Designing an antibody Fv against a TIGR00725 family protein

A phenylalanine on one of the target's helices sits where all three heavy-chain loops of the starting antibody converge. The target is a TIGR00725 family protein from Deferribacterales, possibly just one domain of it. Every structure here is a computed model, and every binding outcome is a prediction drawn from those models.

Target sequence: MKSVSVIGTAKFDSHLCFVAETVGSILAKKGFAIISGGLGGIMEYAFKGAKKENGLTIGIIPSYNKSEANKYCDIVIPSGMGHARNILVVSSGDIVVSVGGEYGTTSEIAIALKLNKHVISYKSPINHENNFMDVDTFINKIKGLL

Starting Fv: VH: EVKLHQSGAELVNPGASVKISCKAPGYTDNIPLIEWVKQRPGHGLEWIGEIRRLLDSTNYNEKFKDKATFTADTSSNTAYMQLSSLTSDDSAVYYCAKDYVGYWGQGTTVTVSS VL: DIELTQSPSSMYASLGERVTITCKASQDISYFLNWFQQKPGKSPKTLIYHATQLADGVPSRFSGSGSGQDYSLIISSLEFEDMGIYYCLQYADDPYTFGGGTKLELK

Computed backbone of the complex, before any changes:
């Protein structure tokens, strides 16, 4: 089963979170497993969208406490690695998709690019060749995966 | 600050149809999610459903699946709700909203004559 | 369908008073809840997104709290303009559902 790592901030933003939900639904419908940091915000809304399409969701959380994962995680991996768990999130996906973000997302995109992952971003904090500012263009790119 | 603008009030006969429009004046980007809500005196607020433009999908509350039909016109950035086979129970204020019912239109009053 | 029970259904309060309105869900809605204020003849106005996030332009005397099934809207010091009806909405699961409303009147 192919997988996609979805990354973004744990903070709520209504537009970005709706985009994340849309991404999760599209990817799950295409048969991808969805991987994230398992917490709130972008991570949670992506999983919410995936579960609407009966997708598989895998949350790699920073602590040892599984109850910290959002309710849409099918599999919770309580890494206990704190911020270092971001490497596991990025490396686990065959593809990396980012939605918005700040410093944490910036580091994850950089790691993904270093690992030669195919990275597709909506409003990324750092510039790279597949960073889209237009939501329709971004979603069309996601719909074209596989 | 104008967020969502709906078409004007409607006075219609029983059995007729009505079409309510919703758009965001001054916005350049097409709205990706529009939700519709009904309010009757004494009946509170009811979610009718939503149109998710980015997924080309519609989701209806089961109570309204035979009453409401959602469409959107991307060229005019306008969402529509058509209500069919109108009865007195359909007399209400109808709202469009976006972003998980986070931004509301001004409402459209529909009155079904007796 | 997820049921939302608001309490109280109506209340009287004095200016400057701390007001708490509750919304209890029939199941865990994991912060997928908004709060609205509606004044007579007007459309609803969003006060709180995602259980706790204050909407732009809403006075800081409003706040939201809660988790799981239990959520609260708090007005720290009631003002005259706060009179109206308050609603909660869950968007955790389809269909989205509203609470029955809480009418807030000046004592």
């Amino acid at each position: 089963m192919k997988s996609v790592s979805v990354i973004g901030t744990a903070k709520f933003d209504s537009h970005l979170c709706f985009v994340a939900e849309t991404v999760g639904s599209i990817l799950a419908k295409k048969g991808f497993a969805i991987i994230s940091g398992g917490l709130g915000g972008i991570m949670e809304y992506a999983f919410k969208g995936a579960k609407k399409e009966n997708g598989l969701t895998i949350g790699i959380i920073p602590s040892y406490n599984k109850s910290e994962a959002n309710k849409y995680c099918d599999i919770v991996i309580p890494s206990g690695m704190g911020h270092a768990r971001n490497i596991l999130v990025v490396s686990s996906g065959d593809i990396v998709v980012s939605v918005g973000g700040e410093y944490g997302t910036t580091s994850e995109i950089a790691i993904a690019l270093k690992l030669n992952k195919h990275v597709i971003s909506y409003k990324s904090p750092i510039n790279h060749e597949n960073n889209f500012m237009d939501v329709d263009t971004f979603i069309n790119k996601i719909k074209g995966l596989l | 600050e104008v967020k969502l603008h709906q078409s004007g009030a409607e006075l219609v006969n029983p059995g007729a149809s009505v079409k309510i429009s919703c758009k965001a004046p001054g916005y350049t980007d097409n709205i990706p999610l529009i939700e519709w809500v009904k309010q009757r005196p004494g009946h509170g607020l009811e979610w009718i459903g939503e149109i998710r433009r980015l997924l080309d999908s519609t989701n209806y509350n089961e109570k309204f699946k035979d009453k409401a039909t959602f469409t959107a016109d991307t060229s005019s950035n306008t969402a529509y709700m058509q209500l069919s086979s109108l009865t007195s129970d359909d007399s209400a204020v109808y709202y469009c909203a976006k972003d998980y019912v986070g931004y509301w239109g001004q409402g459209t009053t529909v009155t079904v004559s007796s | 369908d997820i049921e939302l029970t608001q309490s109280p259904s109506s209340m009287y309060a004095s200016l400057g008073e701390r007001v708490t309105i509750t919304c209890k869900a029939s199941q865990d809605i994991s912060y997928f809840l908004n709060w609205f204020q509606q004044k007579p003849g007007k459309s609803p106005k969003t006060l709180i997104y995602h259980a706790t996030q204050l909407a732009d332009g809403v006075p800081s005397r409003f706040s939201g709290s809660g988790s799981g099934q239990d959520y609260s809207l708090i007005i720290s010091s009631l003002e005259f303009e706060d009179m109206g009806i308050y609603y909660c909405l869950q968007y955790a699961d389809d269909p989205y559902t509203f609470g029955g409303g809480t009418k807030l009147e000046l004592k």

Numbering is sequential along each chain. The phenylalanine is target F18, with E21 on the same helix and Y45 on a neighboring one. Each trial mutates the working design, the best so far, and is compared with it.

The first trial is heavy-chain D99R/Y100L, in CDR-H3. D99 rests against target S14, while Y100 lies against F18 and Y45 and hydrogen-bonds to E21. The pair is predicted to be very harmful and is dropped. No reliable binding geometry emerges. Leucine lacks tyrosine's ring and hydroxyl, a plausible cost, but the charge reversal next door could also be responsible.

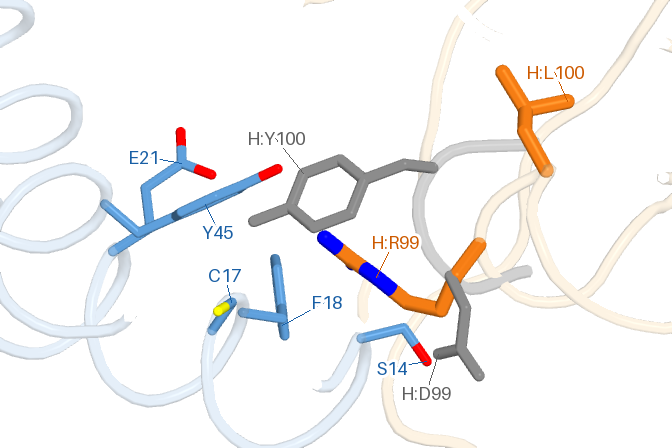
Heavy-chain D99R/Y100L overlaid on the earlier pose near target S14, F18, E21 and Y45, with old side chains gray, new ones orange and target residues blue. Only one of the repeated predictions is pictured each time, with dashes for its possible hydrogen bonds; the discussion ignores those that don't recur across predictions.

Next comes heavy-chain L54R, in CDR-H2. The leucine nestles against target T22 and I139, with a backbone hydrogen bond to K143. Predicted affinity falls sharply, and leucine stays. The model cannot place this variant with confidence, but a long, charged side chain probably suits this largely nonpolar patch poorly.

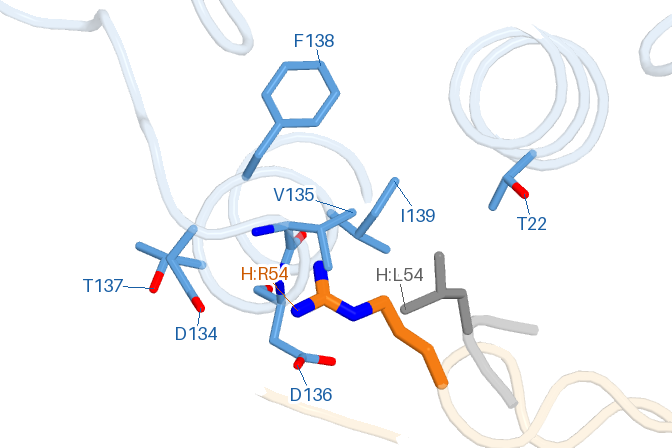
Heavy-chain L54R overlaid on the earlier pose near target T22, V135, D136 and I139.

Light-chain F32Y adds a hydroxyl to a CDR-L1 ring that touches target E44, Y45, K48 and Y72. The change is predicted to be harmless but no improvement, so it is not kept. The tyrosine hydrogen-bonds to E44 and Y72. Such bonds may only repay the cost of taking polar groups out of water.

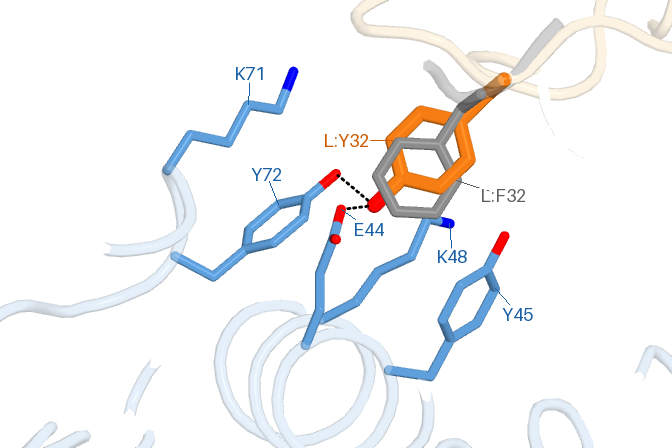
Light-chain F32Y among target E44, Y45, K48 and Y72.

Light-chain A92M lengthens a CDR-L3 residue that only grazes target K48 and Y72. This variant is predicted to bind much worse, and is discarded. Methionine reaches K52 and Y72, but light-chain S30 loses its contact with target K71, and light-chain Y91 no longer stacks against target Y45. The nonpolar bulk seems to be accommodated at its neighbors' expense.

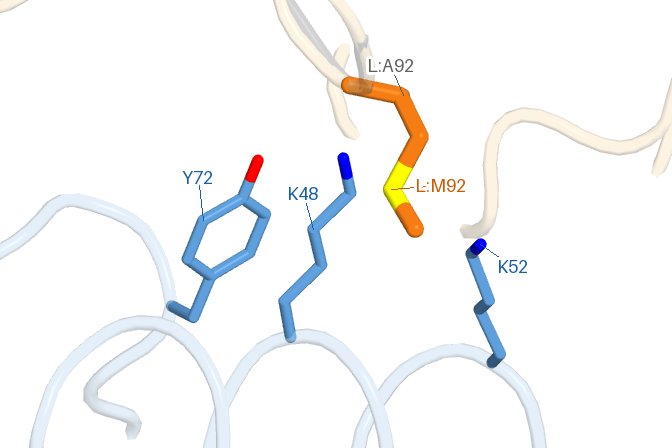
Light-chain A92M near target K48, K52 and Y72, with the old binder overlaid on the new pose.

Heavy-chain D29F/S57E/G102L alters each heavy-chain loop. D29 sits near another acid, target D134, while S57 and G102 make no lasting contact. The combination is computed to be favorable and becomes the working design. E57 forms a salt bridge with target K29, despite the nearby acid E53. L102 brushes S14, and F29 has no consistent partner. The new bridge and relief from repulsion are both plausible explanations, and this trial cannot separate them.

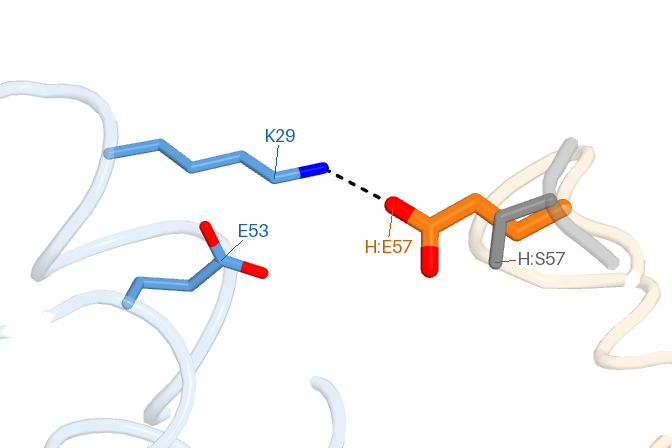
Heavy-chain S57E beside target K29 and E53.

The next trial combines heavy-chain R52W/Y100M with light-chain D28Q. R52, in CDR-H2, leans on target F18 and pairs with E21, though it lies near the positive K48 and K52. Y100 bridges F18, E21 and Y45, and D28 has a backbone hydrogen bond with K71. Predicted affinity falls steeply, and none is kept. The complex is too uncertain to interpret, but removing the heavy-chain partners of E21 together is a likely cost.

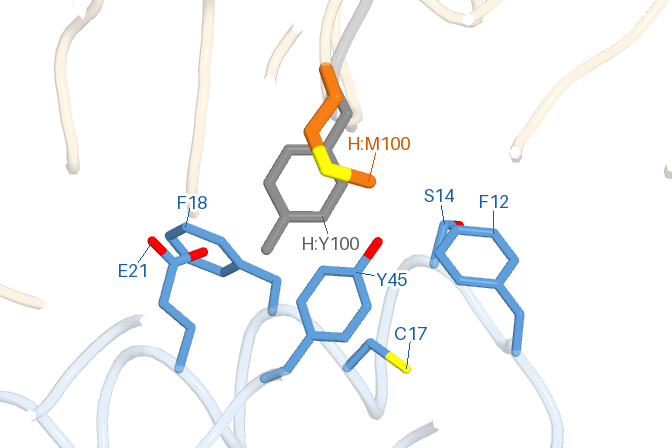
Heavy-chain Y100M overlaid on the earlier pose near target F18, E21 and Y45.

Heavy-chain L54D is tried with light-chain H50K. L54 now touches target F18, V135 and I139, while H50, in CDR-L2, lies against F12 and Y45. The result is computed to be strongly unfavorable and is set aside. The Fv adopts a different pose, with D54 away from the target and K50 bonding to the backbone of K71 and C73. Putting charges against nonpolar surfaces probably undermines the original arrangement.

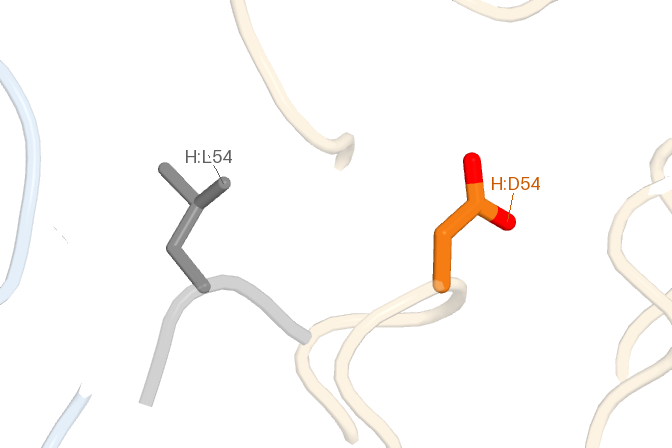
Heavy-chain L54D, with the old binder overlaid on the new pose and no target residue close enough to draw.

Heavy-chain R52Q/R53P replaces the CDR-H2 arginines that pair with target E21 and D136, respectively. The variant is predicted to bind far worse, so both arginines remain. Q52 still touches F18, but both salt bridges disappear, as does that between heavy-chain D56 and target K143. Proline may also distort the loop.

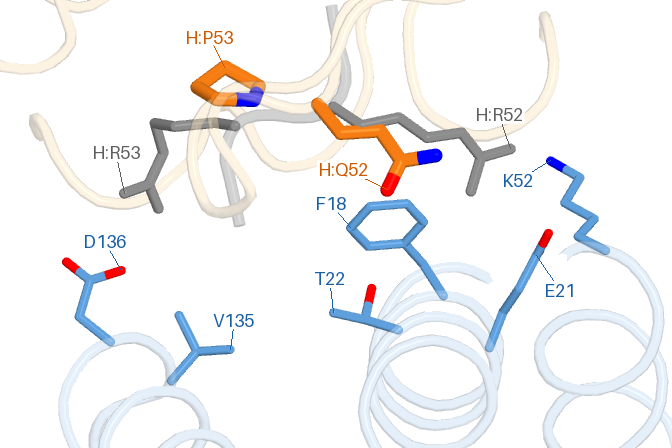
Heavy-chain R52Q/R53P near target F18, E21 and D136.

Heavy-chain R52E/D56E reverses the charge facing target E21 and lengthens the acid paired with K143. These mutations are predicted to be harmful and are not adopted. E52 keeps the F18 contact, but neither glutamate forms a salt bridge. The pairing with E21 may be worth more than any relief from the nearby target lysines, though D56E clouds that reading.

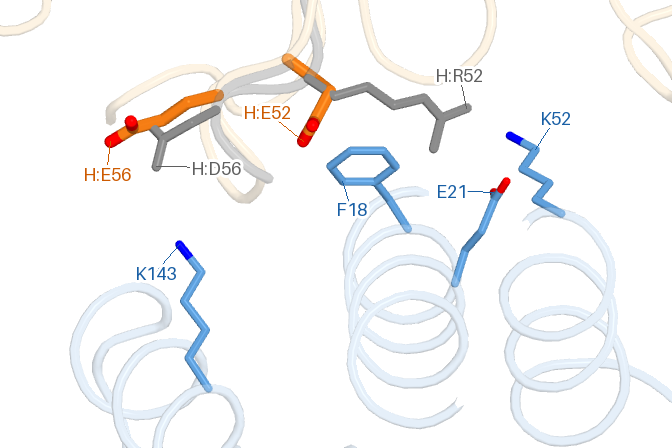
Heavy-chain R52E/D56E near target F18, E21, K52 and K143.

Heavy-chain Y100L and light-chain Y91W change the tyrosines flanking target Y45. Y100 also engages F18 and E21, while Y91, in CDR-L3, hydrogen-bonds to Y45 and, through a backbone bond, to K48. Predicted affinity falls a long way, and the working design stands. L100 only skims S14 and Y45. W91 touches F12 and Y45 but loses the hydrogen bond to the latter. Both positions may need a ring with a hydroxyl.

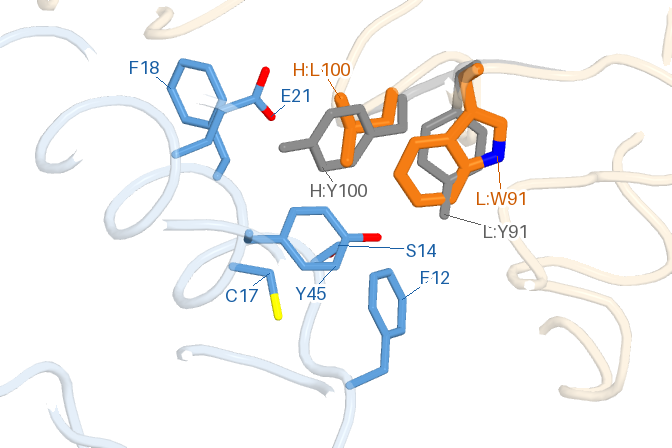
Heavy-chain Y100L and light-chain Y91W near target F12, F18, E21 and Y45.

Heavy-chain L33V shortens a CDR-H1 residue resting on target F18, and light-chain Y91L replaces the ring against Y45. The pair is computed to be unfavorable and is left behind. V33 still reaches F18, whereas L91 loses Y45 and retains only the backbone bond with K48. That makes Y91L the likelier cause, though it is not tested alone.

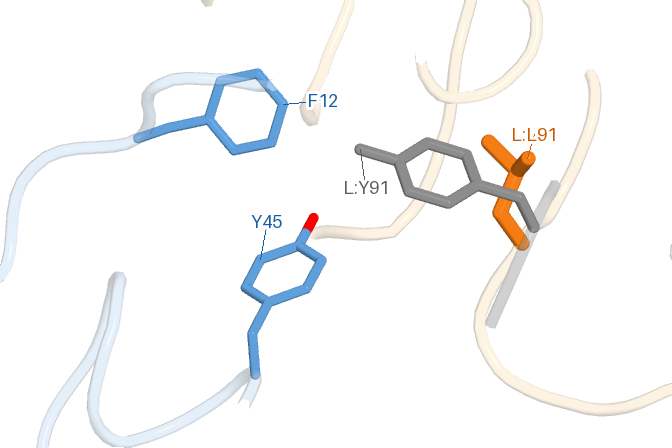
Light-chain Y91L near target F12 and Y45.

Heavy-chain R53L comes with light-chain I29Y. R53 pairs with target D136, and I29, in CDR-L1, is only marginally in contact with K71. The variant is predicted to bind much worse and is dropped. L53 finds no partner, Y29 adds little, and heavy-chain D56 again parts from target K143. New salt bridges appear elsewhere, so the contacts do not readily explain so large a loss.

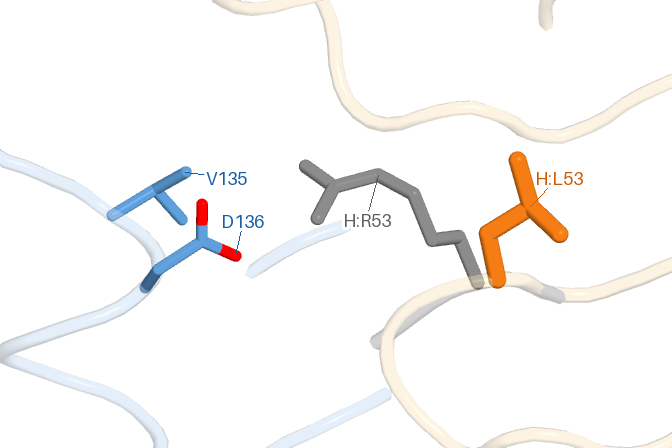
Heavy-chain R53L near target V135 and D136.

Light-chain A92E returns to the alanine at the edge of target K48 and Y72. Predicted affinity rises, and E92 joins the working design. The glutamate forms a salt bridge with K71, a hydrogen bond with Y72 and a backbone bond with K48. Since methionine fares badly here, the gain probably comes from matching a polar, lysine-rich surface rather than from filling space.

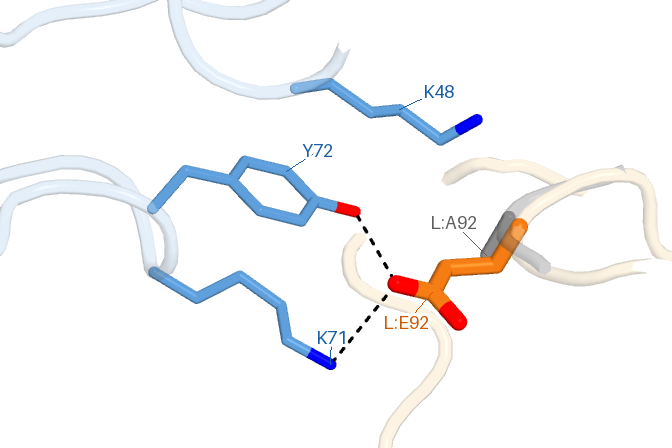
Light-chain A92E among target K48, K71 and Y72.

Heavy-chain L54V is paired with light-chain Y91W. L54 lies against target F18, T22, V135 and I139, and Y91 against Y45. Together they are predicted to be very harmful, and neither is retained. The pose shifts, leaving V54 in faint contact with T22 and K143 and W91 without a stable partner. Valine may be too short for its patch and tryptophan too large for its own.

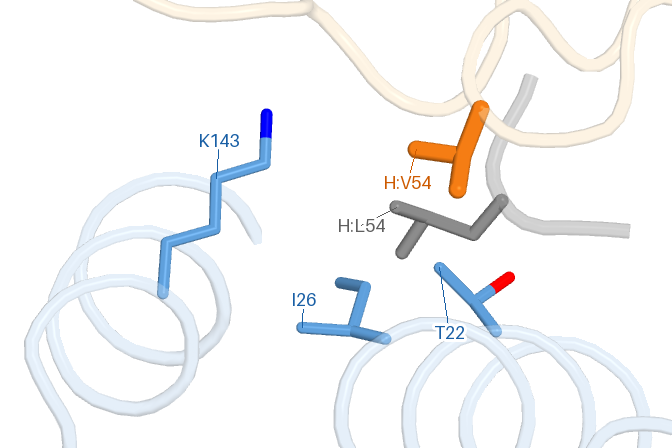
Heavy-chain L54V near target T22, I26 and K143, with the old binder overlaid on the new pose.

Light-chain Y31K/F32M changes adjacent CDR-L1 residues. Y31 has no persistent contact, and F32 touches target E44, Y45, K48 and Y72. This variant is predicted to bind better and becomes the working design. M32 keeps the same partners, K31 stays free, and light-chain Y91 regains a backbone bond with target K48 that lapsed with A92E. Flexible methionine may fit more comfortably, but the contacts do not show which mutation helps.

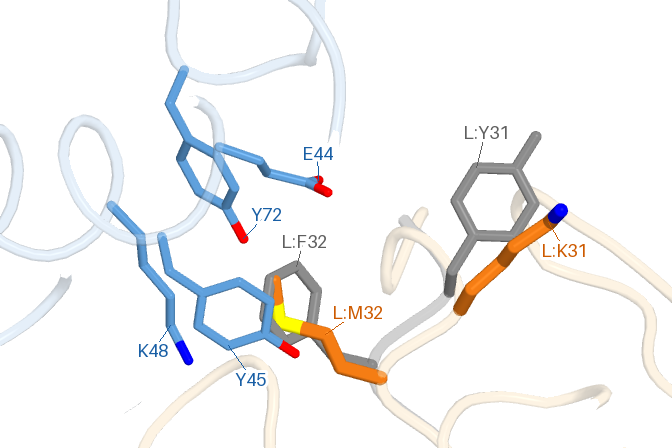
Light-chain Y31K/F32M near target E44, Y45, K48 and Y72.

Heavy-chain P32L/R53K/D99Y alters a proline against target F18, the arginine paired with D136, and an aspartate grazing S14. Predicted affinity holds about level, so the working design is unchanged. L32 extends to V135, and Y99 lies along S14, H15 and F18, hydrogen-bonding to H15. However, K53 misses D136 and heavy-chain D56 loses K143. The added packing may offset the lost salt bridges.

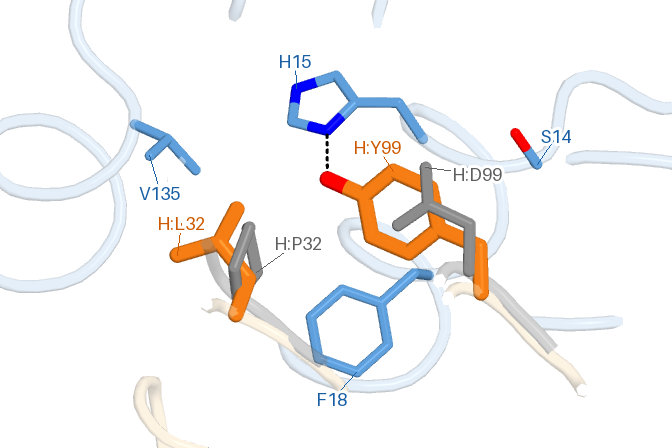
Heavy-chain P32L and D99Y near target S14, H15, F18 and V135.

The best design overall carries heavy-chain D29F/S57E/G102L and light-chain Y31K/F32M/A92E. It is predicted to bind far better than the starting Fv, with a confidently modeled interface.

Final Fv: VH: EVKLHQSGAELVNPGASVKISCKAPGYTFNIPLIEWVKQRPGHGLEWIGEIRRLLDETNYNEKFKDKATFTADTSSNTAYMQLSSLTSDDSAVYYCAKDYVLYWGQGTTVTVSS VL: DIELTQSPSSMYASLGERVTITCKASQDISKMLNWFQQKPGKSPKTLIYHATQLADGVPSRFSGSGSGQDYSLIISSLEFEDMGIYYCLQYEDDPYTFGGGTKLELK

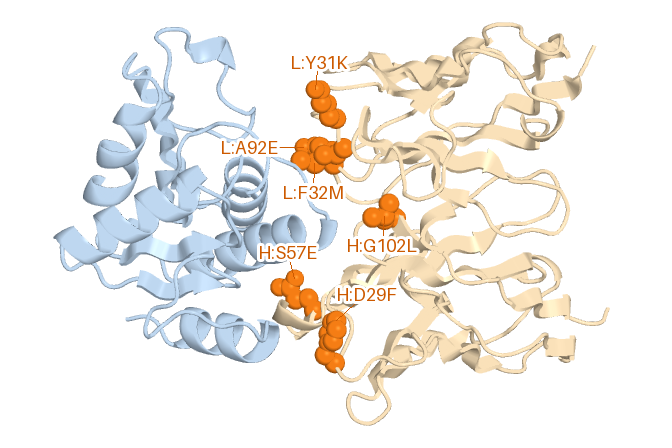
The whole final complex, with the target pale blue, the binder pale orange and side chains that differ from the start as orange spheres.

The predictions favor a binder that surrounds target F18 and Y45 with nonpolar surface while satisfying the polar groups nearby. Heavy-chain P32, L33, R52 and Y100 cover F18, with R52 and Y100 also engaging E21. Light-chain H50 and Y91 hydrogen-bond to Y45. Heavy-chain position 54 appears to want leucine against target T22, V135 and I139, while light-chain position 32 accepts an aromatic ring or methionine.

Around this center, the models favor complementary charges: heavy-chain R53 facing target D136, heavy-chain D56 and E57 facing K143 and K29, and light-chain E92 facing K71. Only the benefit of E92 is isolated by a single mutation. The predictions argue against a charge at heavy-chain 54 or methionine at light-chain 92. On the less direct evidence of combined mutations, they also discourage replacing heavy-chain R52, heavy-chain Y100 or light-chain Y91.